# Reading a nanobody interface with a plant SGNH hydrolase, one mutant at a time

The target is an SGNH hydrolase-type esterase domain-containing protein from flowering plants (Mesangiospermae), possibly just one domain of it: MVGPGRPQIVLFGSSIVQYSFSDGGWGATLANIYSRTADVILRGYAGWNSRSALRVLNQVFPKDAVIQPSLVIVYFGGNDSVPPHPSGQGPHVPLSEFTENMRKIGEHLLSLSDKTRVIFLTPPPMNERQIQLVFGDAMKGRSNELCRPYAEALLSLCREINVKGIDLWSAIQQQDDWLNTCFTDGIHFTAKASEIVVKEILKVLREADWKPSLHRKSLPVEFPFDSGLPNSPRHSDLELSRNKKLEPRL

The starting binder is a nanobody: QVQLQESGGGLVQAGGSLRLSCAASGSLSNVLMMGWYRQAPGKEREFVAGIFYGGMISYADSVKGRFTISRDNAKNTVYLQMNSLKPEDTAVYYCAVRKFRVTSTSGGPTGGIDYWGQGTQVTVSS

Predicted complex (target, then binder):
């Protein structure tokens, strides 16, 4: 762990999380926004569903870690919503099991510390035609119709367990021409869709009444701007100043 | 940069088998798919089989049940086991990689492929 310590923001999820640090991706954009105020940590695992996530939850988020995250942003559900394959293979998780898995994940994350906050992202919509063109049978059966109940159940769960939920299924579909502008392959996000994800996350962070706040304007920088200039204060003065708030820019 | 090197092509009689290999090197972060396309003379390049992120697999209808794709992650190598070969399987077989990116995919069946191998000839005699 490098120092000085900063709040940790962990991105935990499947491929949409794993690829969020690509150019123009929402995870990379968050890391830039929280420059000098928080550490954004990527824990994305392409292809995973809620069942996979639950099996390793204690390894990714051990309750006895010396430092616990300040925020975990979680995404699973798109893979879960794929219909069952006749062979019994594939990523499908029934809706009731998905909901219970996400409850267990949320409860575990909330138990990590009194200051750990959680945001769930719903499964986003998709471009089914583009999926067929790019992925063929590998992604056959994915649909907005099948995905919508998972998004709805997750939002209901968020209200029940007092976790912040972001309805990406609805938010992306509200964008003009979203089918043609929001996906690179029918599933994964363009920079346009990533901007929507960032906007929704920043809205939650701005509006949450959390103590301490994780709003970008509320977090201190660890060193003043002029620390590296020839006339900068001595090291002891820098340590005293690192707890003062300094507004990050967007 | 990704480099793709195919091997395993050749001449085989109808009903026979071949195994193609594609070794990948270079920058392999953010790979969404590794797979195989083929191009018969006078035809457009067409999808054959692919391993997509998370291990999900797709086959073209014309090869289902006859072809099997697999991957050795330690060697960054994808294999295509081709059984019960038919004369219509005769083509140049290309290894292909699609990477994640934030721009929209171009149209067409080969749109969105970022890297191609040099191709290996498969010829099935009747």
């Amino acid at each position: 762990m490098v120092g000085p310590g900063r709040p940790q923001i962990v991105l935990f999820g499947s491929s949409i999380v794993q690829y969020s640090f690509s150019d123009g991706g929402w995870g990379a954009t968050l890391a830039n926004i929280y420059s000098r105020t928080a550490d954004v940590i990527l824990r994305g695992y392409a292809g995973w569903n809620s069942r996979s996530a639950l099996r390793v939850l204690n390894q990714v988020f051990p309750k006895d870690a010396v430092i616990q995250p300040s925020l975990v942003i979680v995404y699973f559900g798109g893979n879960d919503s794929v219909p069952p394959h006749p062979s019994g293979q594939g990523p499908h998780v029934p809706l009731s099991e998905f909901t219970e898995n996400m409850r267990k994940i949320g409860e575990h994350l909330l138990s990590l510390s009194d200051k750990t906050r959680v945001i769930f992202l719903t499964p986003p919509p998709m471009n089914e035609r583009q999926i067929q063109l790019v992925f063929g049978d590998a992604m056959k059966g994915r649909s907005n119709e099948l995905c919508r109940p998972y998004a709805e159940a997750l939002l209901s769960l968020c209200r029940e367990i007092n976790v912040k939920g972001i309805d990406l299924w609805s938010a992306i579909q509200q964008q003009d021409d979203w089918l043609n502008t929001c996906f690179t392959d029918g599933i994964h996000f363009t920079a346009k869709a990533s901007e929507i994800v960032v906007k929704e996350i920043l809205k939650v962070l701005r509006e949450a009444d959390w103590k301490p706040s994780l709003h970008r304007k509320s977090l201190p920088v660890e060193f003043p701007f002029d620390s590296g200039l020839p006339n900068s204060p001595r090291h002891s003065d820098l340590e005293l100043s690192r707890n003062k708030k300094l507004e990050p820019r967007l | 940069q990704v480099q793709l090197q195919e091997s395993g092509g050749g001449l085989v009689q109808a009903g026979g088998s071949l195994r193609l290999s594609c070794a990948a090197s270079g920058s392999l972060s953010n790979v969404l798919m590794m797979g195989w396309y083929r191009q018969a003379p006078g035809k457009e390049r067409e999808f054959v089989a692919g391993i997509f992120y998370g291990g999900m697999i797709s086959y073209a209808d014309s090869v289902k049940g006859r072809f099997t794709i697999s991957r050795d992650n330690a060697k960054n190598t994808v294999y295509l086991q081709m059984n019960s070969l038919k004369p219509e399987d005769t083509a140049v077989y290309y290894c292909a990689v699609r990477k994640f990116r934030v721009t929209s995919t171009s149209g067409g069946p080969t749109g969105g492929i970022d890297y191609w191998g040099q191709g290996t000839q498969v010829t099935v005699s009747s």

The target's site combines helical residues, including S15, Y19, Q130, L133 to F135 and D137 to M139, with loops around S22, A46 and F183 to T190. At the start, the nanobody's CDR1 lies by Y19 and S22, its CDR2 by F135 to M139, and its CDR3 runs from Y19 to A191.

Every structure here is a prediction, and every binding outcome is computed from one, with nothing measured. Each mutant is compared with the parent sequence, meaning the best design so far. Changes are always in the nanobody, and numbering is sequential along each chain, not an antibody scheme.

## 1. What do N to A at position 30 and F to W at position 100 do?

Computed binding goes down. In the parent sequence, N30 in CDR1 hydrogen-bonds to the target's S22, and F100 in CDR3 rests against its Y19, S22 and H188. Alanine cannot make that side-chain bond and tryptophan may be too bulky, but the mutant has no reliable pose to check either idea against.

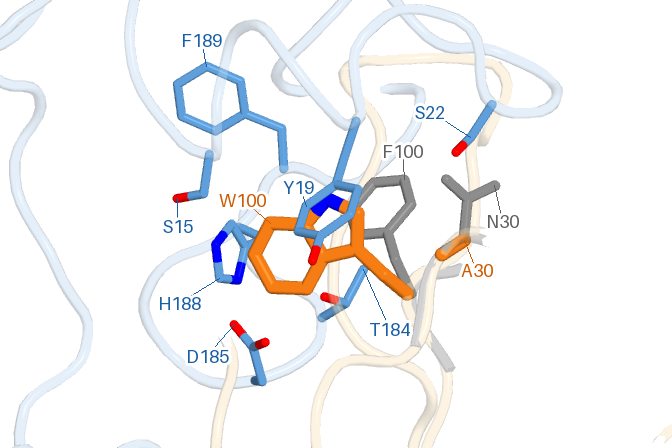
Changes at 30 (N to A) and 100 (F to W) laid onto the parent's pose near Y19, S22 and H188, with old side chains gray, new ones orange and target residues blue. Throughout, dashed lines are the polar contacts of just the one model drawn; only those that persist from model to model count as bonds in the text.

## 2. How about F to L at position 100 and T to S at position 105?

This pair lowers computed binding, and the model cannot place the mutant with confidence. Leucine keeps position 100 hydrophobic but gives up the flat ring. T105, also in CDR3, only grazes the target's Q130 and T184 in the parent sequence.

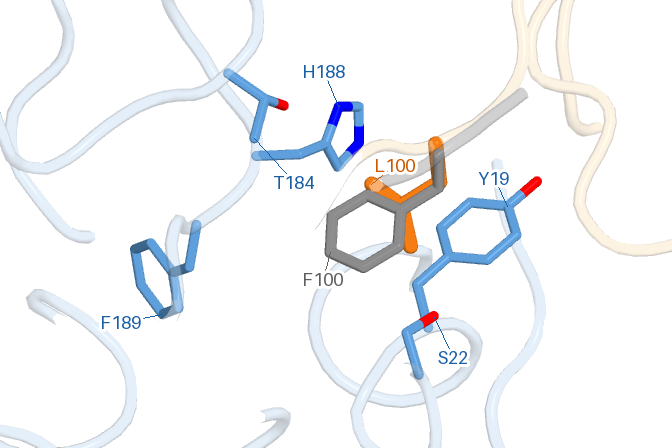
F to L at position 100, with the target's Y19, S22 and H188.

## 3. What does F to L at position 100 do alone?

Computed binding falls, again without a trustworthy pose, so this change is enough to do harm. With tryptophan also appearing in a weaker mutant, the likely reading is that phenylalanine's size and shape suit the rings of the target's Y19 and H188.

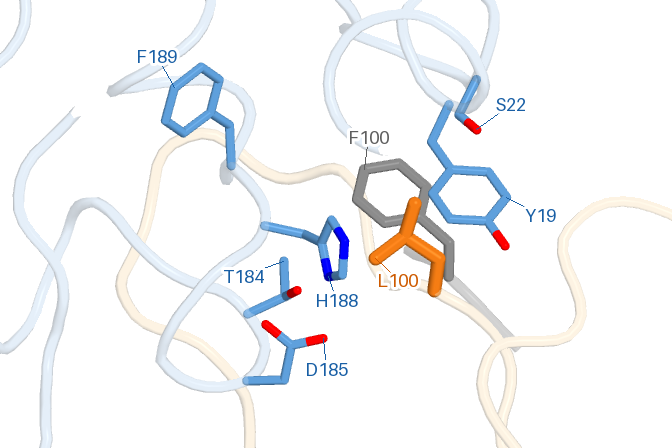
F to L at position 100 laid onto the parent's pose, near the target's Y19, H188 and F189.

## 4. What follows from Y to R at position 53 and G to I at position 54?

Down goes computed binding. Y53 in CDR2 nestles among the target's S15, A46, F135, M139 and H188, while G54 skims A46 and G47. Arginine brings charge to a partly hydrophobic patch, and isoleucine adds bulk where there may be little room. Either could be responsible, and the mutant's pose is too uncertain to say.

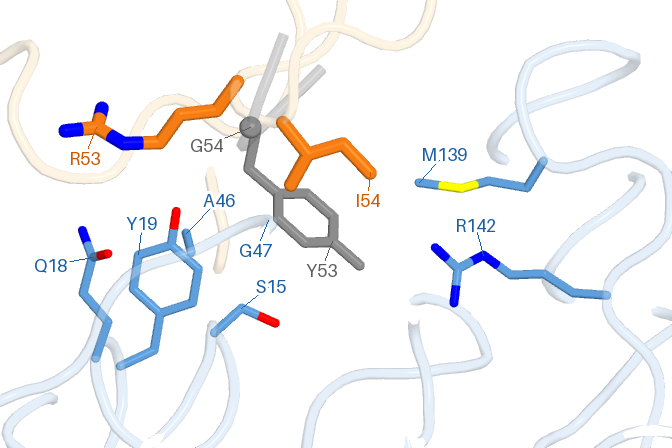
Y to R at position 53 and G to I at position 54, with the target's S15, A46, G47 and M139.

## 5. Does G to D at position 108 matter?

Computed binding goes up, and D108 joins the parent sequence. Neither residue at this CDR3 position keeps a steady contact with the target, so direct contacts do not explain the gain. The nanobody's F52 newly reaches the target's V134, perhaps because replacing a flexible glycine shifts how the binder sits.

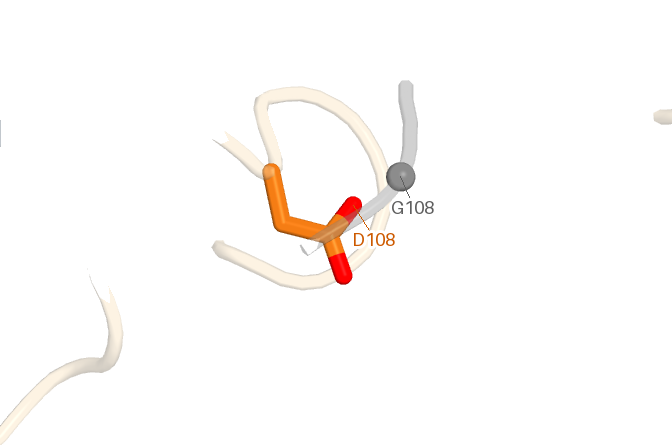
G to D at position 108, with the old binder laid onto the new pose and no target residue close enough to draw.

## 6. What about S to I at position 106 and G to S at position 107?

Computed binding rises sharply, and both CDR3 changes are kept. S106 only brushes the target's N180, whereas I106 leans on V134 and uses its backbone to hydrogen-bond with Q130 and the backbone of T184. Position 107 stays peripheral, trading a faint contact with Q130 for one with L133.

Elsewhere, the nanobody's F100 gains T184, L32 shifts from F135 to Y19, and V102 loses S22. A hydrophobic side chain that helps seat the loop's backbone is a plausible explanation, though neither change is tested alone.

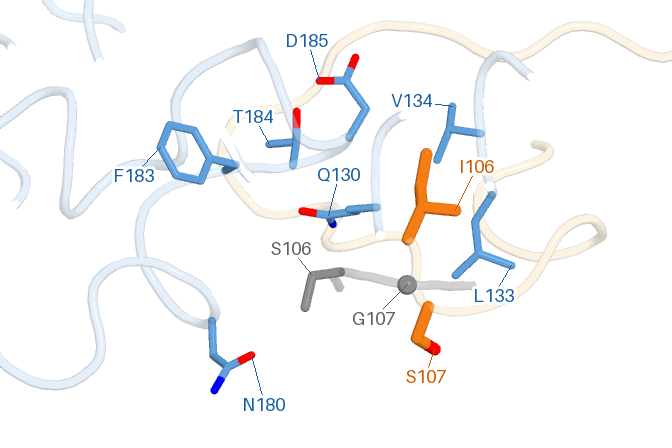
S to I at position 106 and G to S at position 107, with the target's Q130, L133, V134 and T184.

## 7. Where do R to S at position 101 and S to K at position 104 lead?

Computed binding goes up, and the pair is carried forward. Both CDR3 positions have only a glancing contact with the target's T184, before and after. In effect a positive charge moves along the loop, but the contacts do not reveal why the mutant does better.

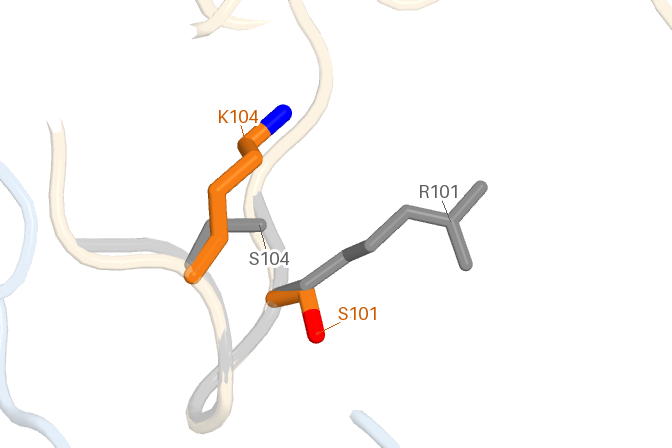
R to S at position 101 and S to K at position 104, with no target residue close enough to draw.

## 8. What happens with S to T at position 58 and S to V at position 101?

Computed binding drops steeply. In the current parent sequence, S58 in CDR2 hydrogen-bonds to the backbone of the target's D137 and sits against A138. T58 keeps the A138 contact but loses the bond, possibly because its extra methyl group reorients the hydroxyl. V101 still only grazes T184, and neighbouring F100 picks up the target's F189. The lost bond is a suspect, but valine may share the blame.

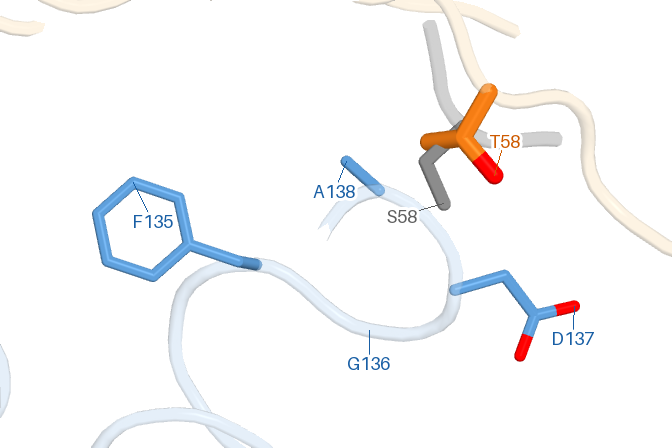
S to T at position 58, with the target's F135 to A138.

## 9. What comes of L to S at position 32 and Y to N at position 59?

Computed binding holds about level, and the parent sequence stays. In CDR1, the smaller S32 gives up most of leucine's contact with the target's Y19, and neighbouring V31 loses its backbone hydrogen bond to Y19. Meanwhile, N59 in CDR2 makes a backbone hydrogen bond to the target's D137, which Y59 hardly reaches. The gain may offset the losses.

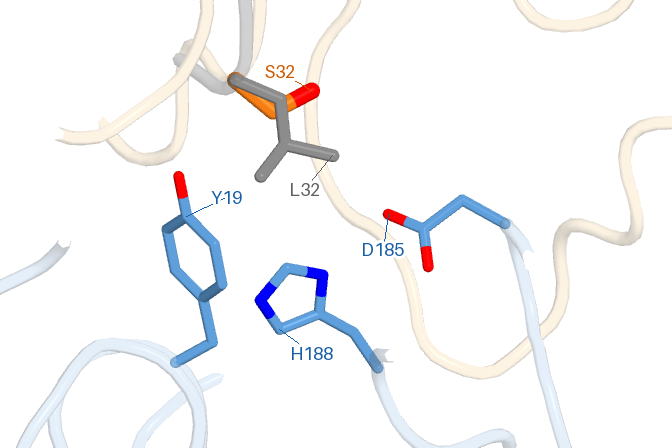
L to S at position 32, with the target's Y19, D185 and H188.

## 10. How do L to E at position 32 and R to H at position 98 fare?

The mutant's computed binding goes down. E32 still lies against the target's Y19 and adds a hydrogen bond to H188, but it puts a negative charge near the target's D185, and V31 loses its bond to Y19. In CDR3, H98 gives up arginine's light touch on V134. Charge repulsion could outweigh the new bond, although the two changes cannot be separated.

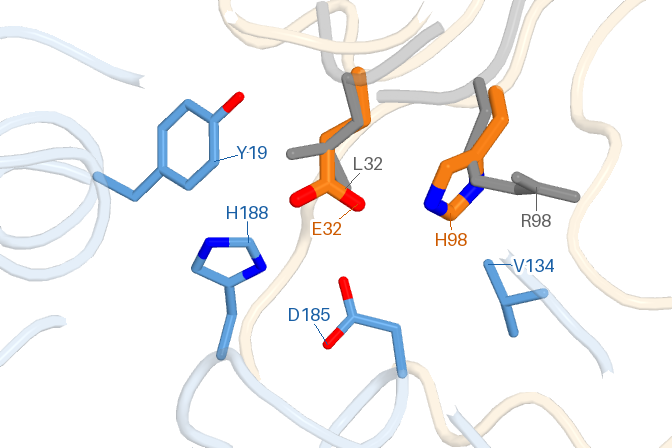
L to E at position 32 and R to H at position 98, with the target's Y19, V134, D185 and H188.

## 11. And L to G at position 32 with S to T at position 58?

Together they reduce computed binding. G32 hardly reaches the target's Y19, and V31's bond is lost again. This time T58 does make a hydrogen bond, but to the backbone of A138 instead of D137, while the nanobody's F52 loses its contact with A138. Both threonine mutants thus lack the D137 bond, which suggests serine fits better, though each carries a second change.

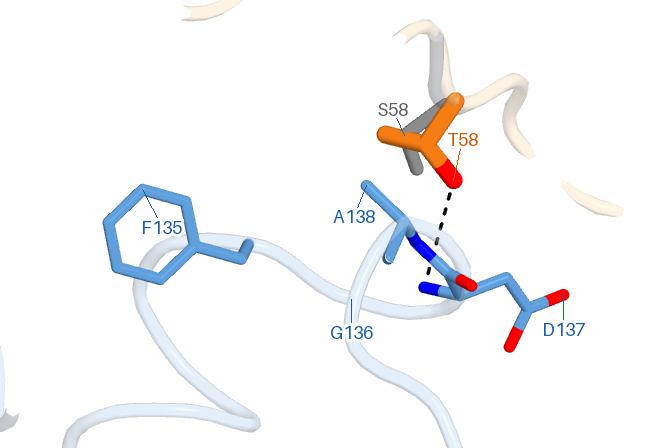
S to T at position 58, beside the target's G136, D137 and A138.

## 12. What is the effect of Y to Q at position 53 and T to A at position 105?

Computed binding declines. Q53 hydrogen-bonds to the target's S15, Y19 and H188, but gives up tyrosine's broad contact, which includes A46, G47, F135 and M139. The nanobody's M56 also moves from M139 to P91 and A138, while A105 remains peripheral. New polar bonds apparently do not replace a ring that fills the space, though the alanine may contribute.

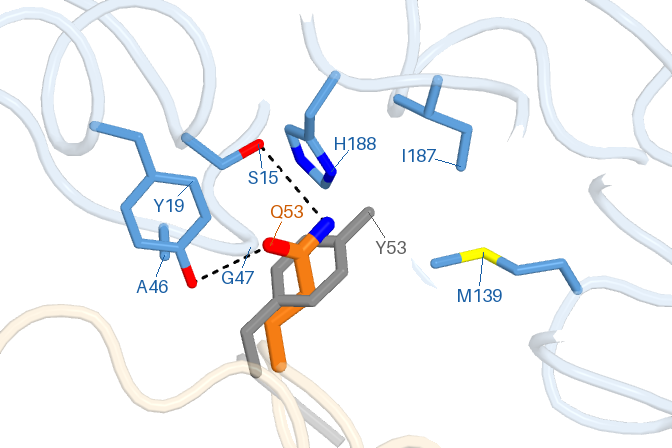
Y to Q at position 53, with the target's S15, Y19, M139 and H188.

## 13. What do F to L at position 52 and I to P at position 106 bring?

The result is a fall in computed binding. L52 in CDR2 keeps the target's F135 and A138 and adds M139. P106 lies against Q130 and T184 but loses isoleucine's V134 contact and backbone hydrogen bonds. Proline has no backbone NH and constrains the loop, making it the likelier cause.

Other contacts shift too: the nanobody's R98 gains V134, but Y53 loses G47, S58 its D137 bond and P109 its contact with L133.

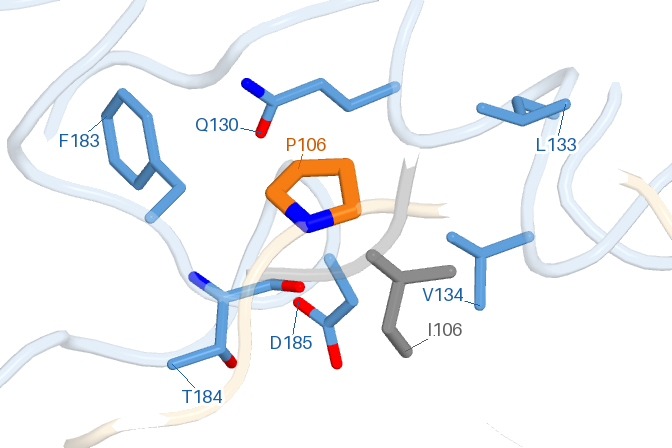
I to P at position 106, with the target's Q130, V134 and T184.

## 14. What about N to D at position 30 and D to P at position 108?

Computed binding goes down. N30 by now only skims the target's Y19 and S22, and D30 skims just Y19. P108 settles against L133 and V134, where aspartate has only a faint L133 contact, but the nanobody's P109 loses its own hold on L133. The rigid proline may displace its neighbour, although the new charge at 30 could also matter.

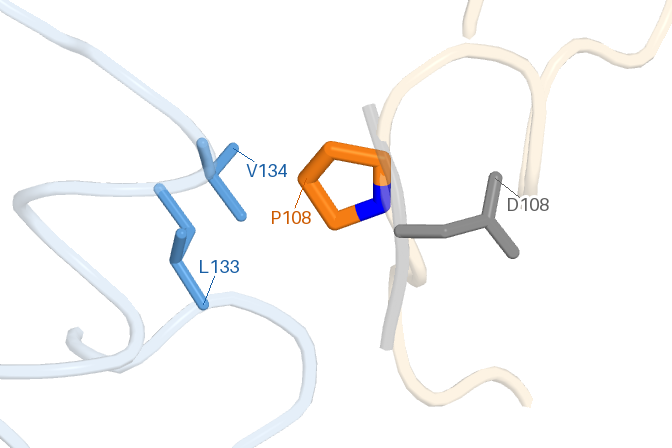
D to P at position 108, with the target's L133 and V134.

## What does this target want from a binder?

The best design overall is mutant 7, with computed binding far above the start: QVQLQESGGGLVQAGGSLRLSCAASGSLSNVLMMGWYRQAPGKEREFVAGIFYGGMISYADSVKGRFTISRDNAKNTVYLQMNSLKPEDTAVYYCAVRKFSVTKTISDPTGGIDYWGQGTQVTVSS

It carries S101, K104, I106, S107 and D108, all in CDR3, and its interface is predicted with confidence.

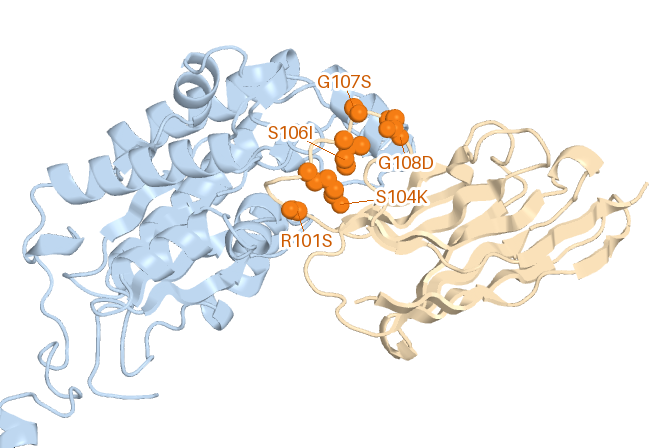
The final complex, with the target pale blue, the nanobody pale orange and side chains that differ from the start as orange spheres.

The predictions favor aromatic residues at the centre: the nanobody's F100 against the target's Y19 and H188, and Y53 between S15, A46, F135 and M139. Around them sit hydrophobic side chains, with L32 on Y19, F52 on F135 and A138, M56 on M139 and P109 on L133.

They also favor backbone pairing from CDR3, where I106 bonds with the target's T184 while covering V134, and V102, never varied, bonds with A191. At the target's D137, the small hydroxyl of S58 reaches the backbone, and framework K64 supplies a salt bridge despite the like charge of nearby D61.

The predictions argue against leucine at 100. More tentatively, since these changes come in pairs, they disfavor tryptophan at 100, arginine or glutamine at 53, threonine at 58, an acid at 32 near the target's D185, and proline at 106 or 108.